# Side-chain variants of a nanobody against an EthD family reductase

The target is a bacterial reductase of the EthD family, possibly one domain of a larger protein. Its site is a largely helical, alanine-rich surface bordered by a loop and a strand.

Target sequence: MVVVSVFYPISGSTFFDMNYYLTSHVPLVQRLLEPMGLRQTTVLRGTASGSGGPPDYYLIADLFFDDAETMGAALAAHGPETQADIAQFTDSAPIIQISEVIDL

Starting nanobody: QVQLQESGGGLVQPGGSLRLSCAASGFTEGVLADSWVRQAPGEGREWVSTIRWHIGKPYYADSVEGRFTIARDNVKNTLYLLMDSLKSDDTAVYYCARAVLDREFGLIYYWGQGTQVTVSS

The two are predicted to dock like this:
Amino acid sequence: MVVVSVFYPISGSTFFDMNYYLTSHVPLVQRLLEPMGLRQTTVLRGTASGSGGPPDYYLIADLFFDDAETMGAALAAHGPETQADIAQFTDSAPIIQISEVIDL
Amino acid sequence: QVQLQESGGGLVQPGGSLRLSCAASGFTEGVLADSWVRQAPGEGREWVSTIRWHIGKPYYADSVEGRFTIARDNVKNTLYLLMDSLKSDDTAVYYCARAVLDREFGLIYYWGQGTQVTVSS
């Protein structure tokens, strides 16, 4: 199982429209990617730093796919449209990490 | 050093057929999927079809499903798009693209230069 994690840093950013993100962006992502194998979407809203003080990220979104080829196919088909929509809700420059789920 | 090169475009009448080819060279590992994307004059790029690298499961945009077939010949390192029942709306430059997960640069899309398909009576 592969996860695409999208981190939205607060540093260097002036706004993040949570309402648009939850009501428009997430549904867009799900509508486009679920037919292509997106299994699960998890959104983690930043509330604090573990070292104290404010969080480093507005939120972290995790997109779960069965494998890297399923992820690659989905993003090749619809990645540009979902990326273009980011400007509608934030000027944060997302950091994207691709990870493999390790079963414990 | 990696290359994608399309061929097989041309002028065809409505209802006709074409086969596009995309020759791939210089790729070694990390390939995830191959795609066809098209761009009509004055329009943005429109996704047409994608095929997964190992399993070979194809995906199609609604506008072409049932008329187009994506296929890959691993011996020739060539991606194909078999286009049947062509309509004037299919007129566009067709690009092949390859998604690769590179350890240094992450998820990279490589693009060919495109081949023109014109459907006109």

Residues are numbered sequentially along each chain, not by an antibody scheme. The site spans target Ala68 to His78, with Pro35, Met36 and Ile98 alongside. All structures and binding effects come from evaluating computer-built interfaces, not from measurement. Each step mutates the current lead, the best design so far, and is compared with it.

## H54R and I55S

In the binder's CDR2 loop, His54 packs against and hydrogen-bonds to target Glu69, which Ile55 only grazes. With both mutated, predicted binding is much stronger, and this design becomes the current lead. Arg54 keeps a backbone hydrogen bond to Glu69, Ser55 adds hydrogen bonds, and binder Arg52 gains a salt bridge there. Together they probably satisfy the carboxylate better.

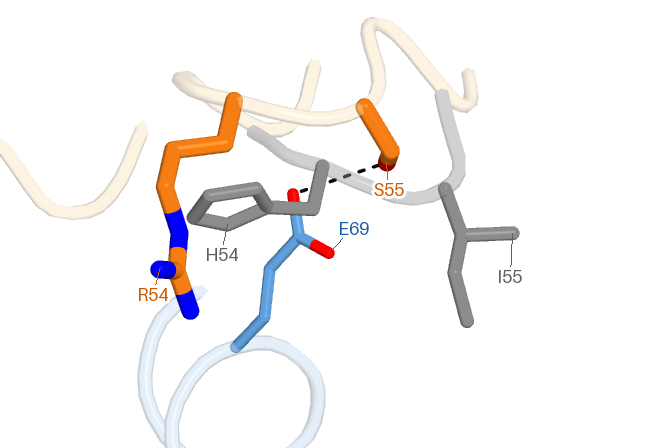
H54R and I55S beside target Glu69, with old side chains gray, new ones orange and target residues blue. The close-ups each come from a single predicted structure, whose polar contacts are dashed; only those that persist from model to model count as bonds in the text.

## W53H and Y109V

Binder Trp53 skims target Glu69, while Tyr109 in CDR3 hydrogen-bonds to the backbone of target Leu75 and covers Leu75, Ala76, Gly79 and Pro80. The variant is predicted to bind far worse. His53 remains marginal and Val109 has no stable contact, so lost CDR3 packing may contribute.

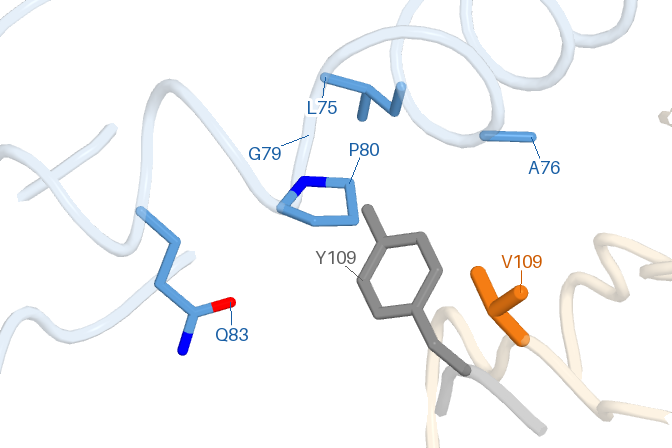
Y109V with target Leu75, Ala76, Gly79 and Pro80.

## Y59F and Y109G

Tyr59 in CDR2 rests on target Met36 and Ala73, and binder Tyr109 on the patch around Ala76. Replacing them is predicted to be very harmful. Phe59 retains only Met36 and Gly109 holds nothing steadily, suggesting that less surface is buried.

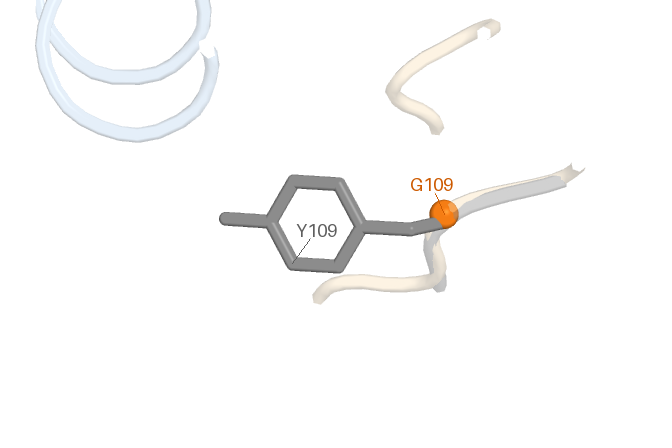
Y109G, with the old binder laid onto the new pose and no target residue near enough to draw.

## R52K and S55R

Binder Arg52 lies against target Glu69, Thr70 and Ala73, salt-bridging the first and hydrogen-bonding the second; binder Ser55 bonds to Glu69. This is a far poorer predicted binder. Lys52 keeps Thr70 but loses the salt bridge and Ala73, while Arg55 turns to target Asp67. Positive charge alone appears insufficient.

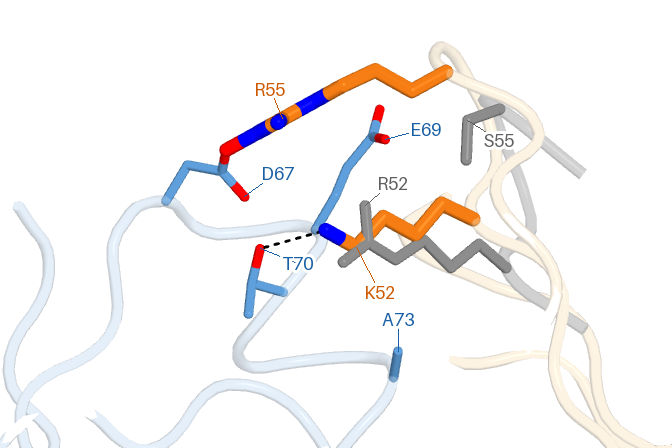
R52K and S55R with target Asp67, Glu69, Thr70 and Ala73.

## R52W and Y109M

This step replaces binder Arg52, on target Glu69 and Thr70, and binder Tyr109, on Leu75 and Ala76. Predicted binding is much weaker. No reliable pose emerges, so contacts cannot explain the loss.

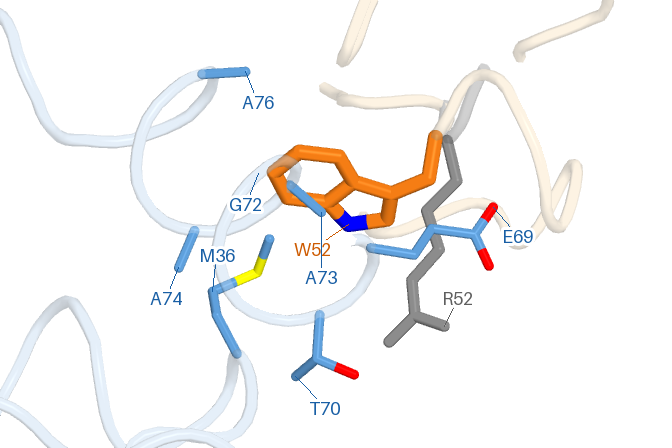
R52W laid onto the earlier design's pose, near target Glu69, Thr70 and Ala73.

## R52L and Y109D

The same binder residues, contacting opposite ends of the helical site, become leucine and aspartate. The design is predicted to bind far worse. Its placement is uncertain, though losing arginine's polar bonds and bringing a charge to a nonpolar patch could both be costly.

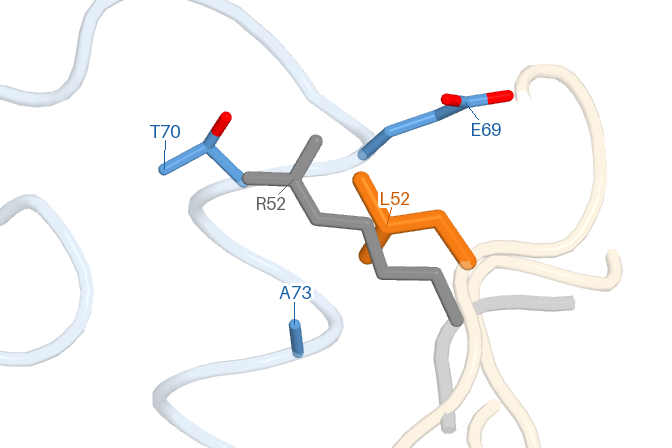
R52L with target Glu69, Thr70 and Ala73.

## L32W and R52Q

Leu32 in CDR1, touching target Gly72, changes alongside Arg52, the binder's partner for Glu69 and Thr70. The pair is predicted to be very harmful. Trp32 spreads over target Met71, Gly72, Leu75 and Ile98, but Gln52 lacks the salt bridge and the Thr70 bond. Extra nonpolar contact apparently fails to compensate.

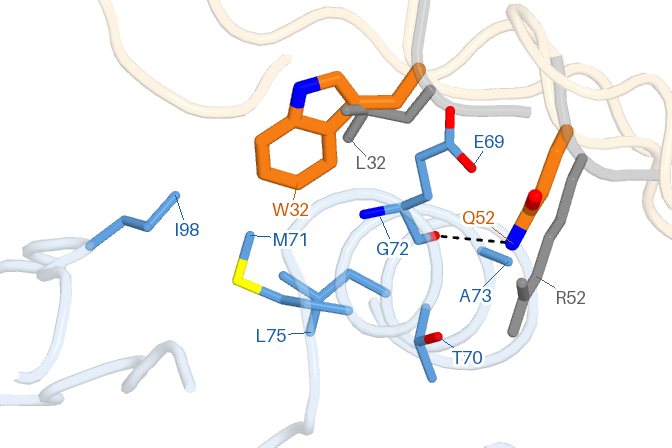
L32W and R52Q with target Glu69, Thr70, Gly72, Leu75 and Ile98.

## W53Y

Binder Trp53, scarcely in contact with target Glu69, becomes tyrosine. Predicted binding is weaker. Tyr53 is equally peripheral; binder Tyr59 loses target Ala73 and binder Tyr109 loses Gly79, but local contacts offer no clear explanation.

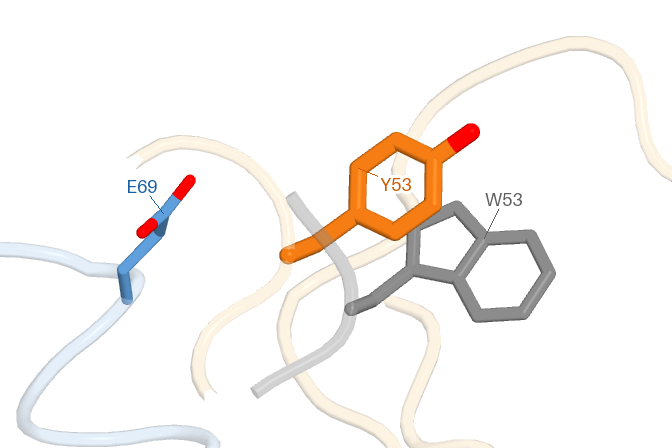
W53Y beside target Glu69.

## W53Y and A99M

The same mutation of peripheral Trp53 now accompanies one at CDR3 Ala99, which touches target Ala76. The combination is predicted to bind better and becomes the current lead. Met99 reaches target Gly72, Leu75 and Ala76, and Tyr53 makes a backbone hydrogen bond to Glu69, although binder Arg52 loses its salt bridge. Since W53Y alone is unfavorable, the gain likely comes from methionine filling space over small helix residues.

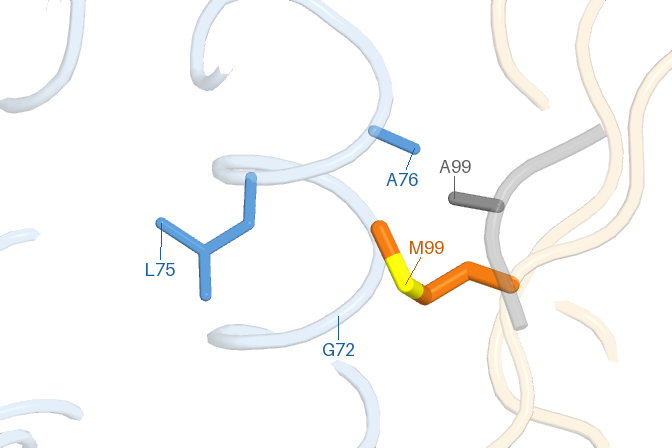
A99M with target Gly72, Leu75 and Ala76.

## T50I

Thr50 in CDR2 sits against target Ala73. Isoleucine here gives a far poorer predicted binder. Ile50 also reaches target Ala76 and Ala77, yet binder Ala33 loses Ala73 and binder Arg52 loses its packing against Thr70. Added bulk may displace these neighbors.

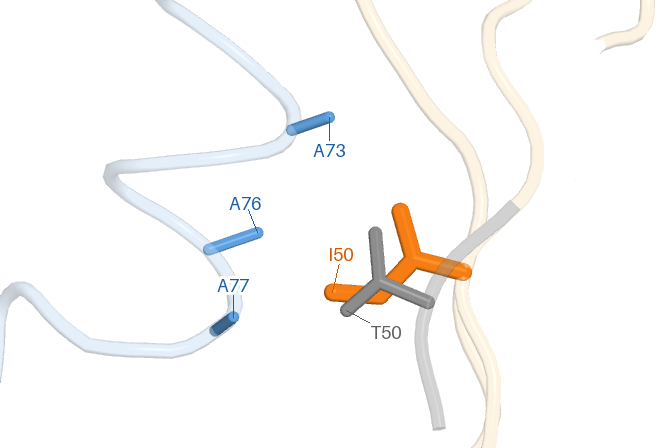
T50I with target Ala73, Ala76 and Ala77.

## T50L and S55K

Binder Thr50 contacts target Ala73, and binder Ser55 hydrogen-bonds to Glu69. Enlarging both makes predicted binding much weaker. The complex cannot be modelled confidently, although crowding at position 50 would fit the preceding step.

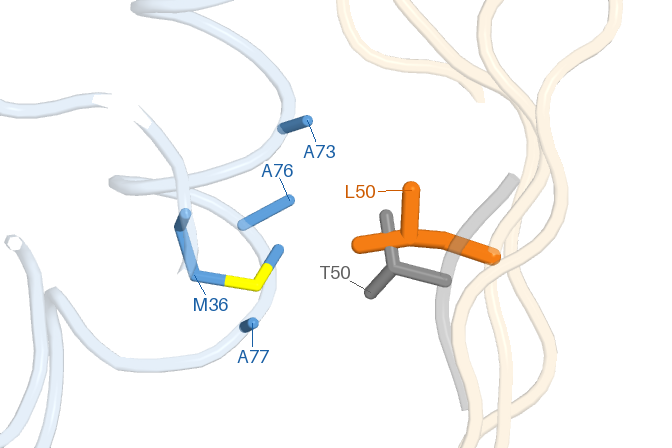
T50L with target Met36, Ala73, Ala76 and Ala77.

## L32Q and R52Y

In the current lead, Leu32 covers target Ala68, Glu69 and Gly72, while Arg52 engages target Glu69 and Thr70. Their replacement is predicted to be very harmful. Without a trustworthy pose, the cause remains unresolved.

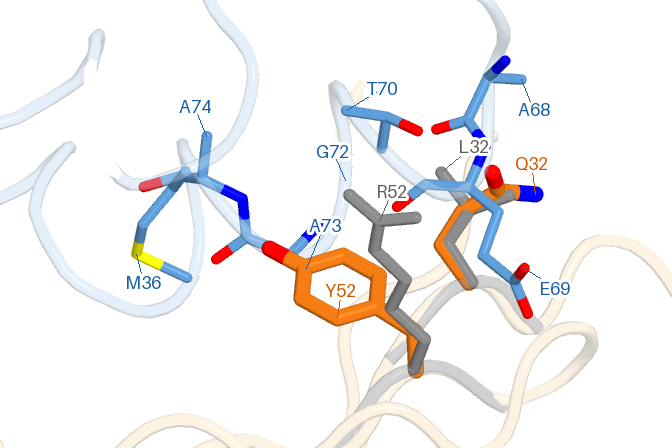
L32Q and R52Y laid onto the earlier design's pose, near target Ala68, Glu69, Thr70 and Gly72.

## S35T and S55M

Ser35 in CDR1 just brushes target Ala76, and binder Ser55 bonds to Glu69. The variant is predicted to bind worse. Thr35 stays marginal, while Met55 keeps only the backbone bond, which points tentatively to the missing hydroxyl.

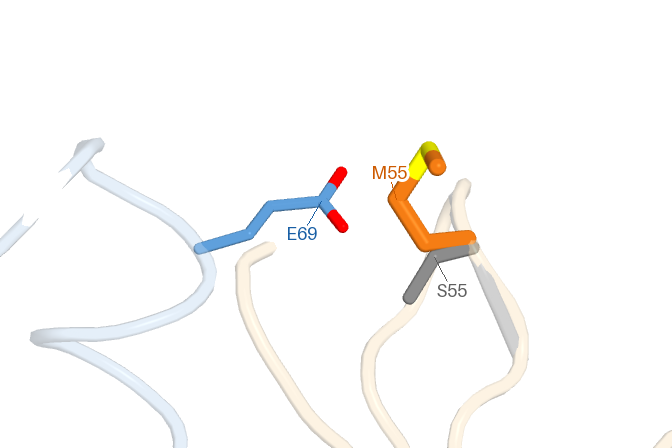
S55M beside target Glu69.

## R52L and Y59M

Binder Arg52 hydrogen-bonds to target Thr70, and binder Tyr59 leans on Met36. Predicted binding is far weaker after these mutations. Both new side chains contact target Ala73 and abandon those partners, and binder Leu32 loses its helix packing. Nonpolar contact seems a poor substitute for arginine's polar reach.

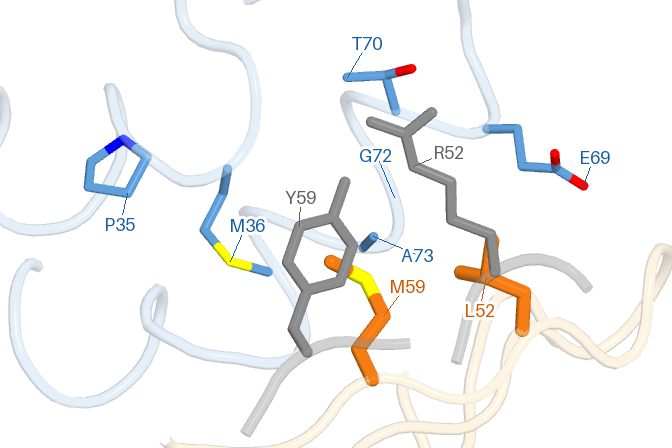
R52L and Y59M with target Met36, Glu69, Thr70 and Ala73.

## R54W and S55G

Binder Arg54 and Ser55 both hydrogen-bond to target Glu69. Exchanging them yields a much poorer predicted binder. No dependable pose is available, but a bulky ring beside a flexible glycine might unsettle the loop.

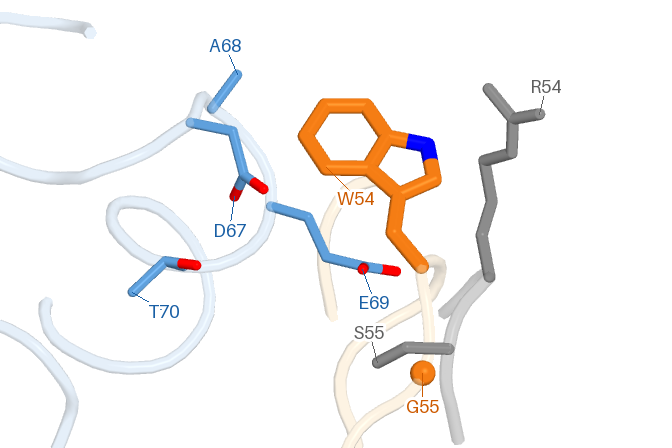
R54W and S55G laid onto the earlier design's pose, near target Asp67, Ala68, Glu69 and Thr70.

## Y109Q

Binder Tyr109 now rests on target Ala76 and hydrogen-bonds to its backbone. Glutamine is predicted to be helpful, and the mutation is kept. Gln109 preserves the packing without the bond, and framework Trp47 regains target Met36. These contacts do not clearly explain the gain, but the ring appears dispensable in this background.

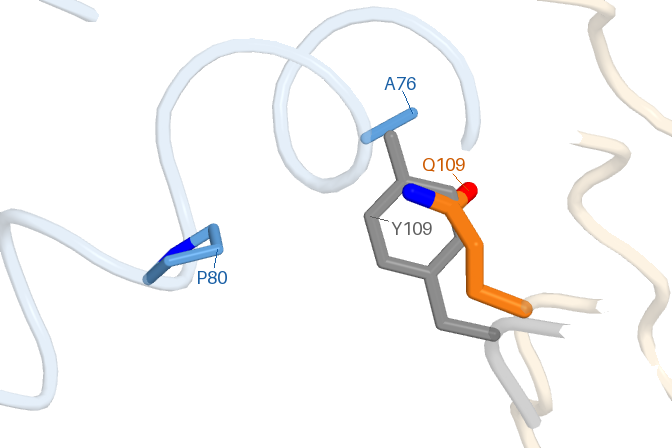
Y109Q with target Ala76 and Pro80.

## L32F and Y53K

Binder Leu32 lies over target Ala68, Glu69 and Gly72, while binder Tyr53 now hardly meets Glu69. The variant is predicted to bind far worse. It has no convincing pose, and neither mutation can be singled out.

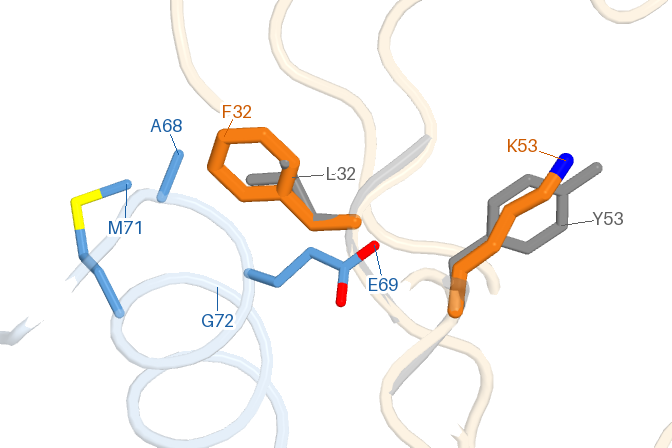
L32F and Y53K laid onto the earlier design's pose, near target Ala68, Glu69, Met71 and Gly72.

## W53Y, H54R, I55S, A99M and Y109Q together

The best design of the series carries these five mutations. It is predicted to bind far better than the start, through a confidently modelled interface.

Final nanobody: QVQLQESGGGLVQPGGSLRLSCAASGFTEGVLADSWVRQAPGEGREWVSTIRYRSGKPYYADSVEGRFTIARDNVKNTLYLLMDSLKSDDTAVYYCARMVLDREFGLIQYWGQGTQVTVSS

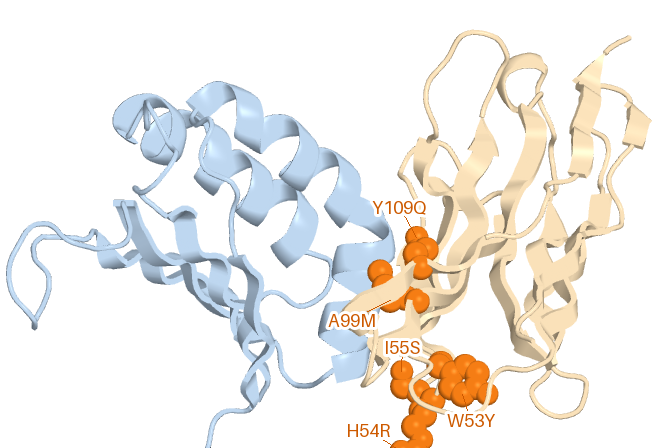
The final complex, with the target pale blue, the binder pale orange and side chains that differ from the start as orange spheres.

The predictions favor a polar CDR2 facing target Glu69 and Thr70, with arginine at binder position 52 and the pairing of Arg54 with a small, hydrogen-bonding Ser55. Elsewhere they favor fitted nonpolar packing: binder Met99 over target Gly72, Leu75 and Ala76, binder Leu32 near target Ala68, and binder Trp47 and Tyr59 against target Met36. Binder position 50 suits a compact threonine, and position 109 a side chain that still reaches target Ala76, such as glutamine.

They disfavor added bulk at binder positions 50 and 55, and every tested replacement of Arg52 or Leu32, although most of this evidence comes from paired mutations. A larger side chain that gains contacts while its neighbors lose theirs can still weaken predicted binding.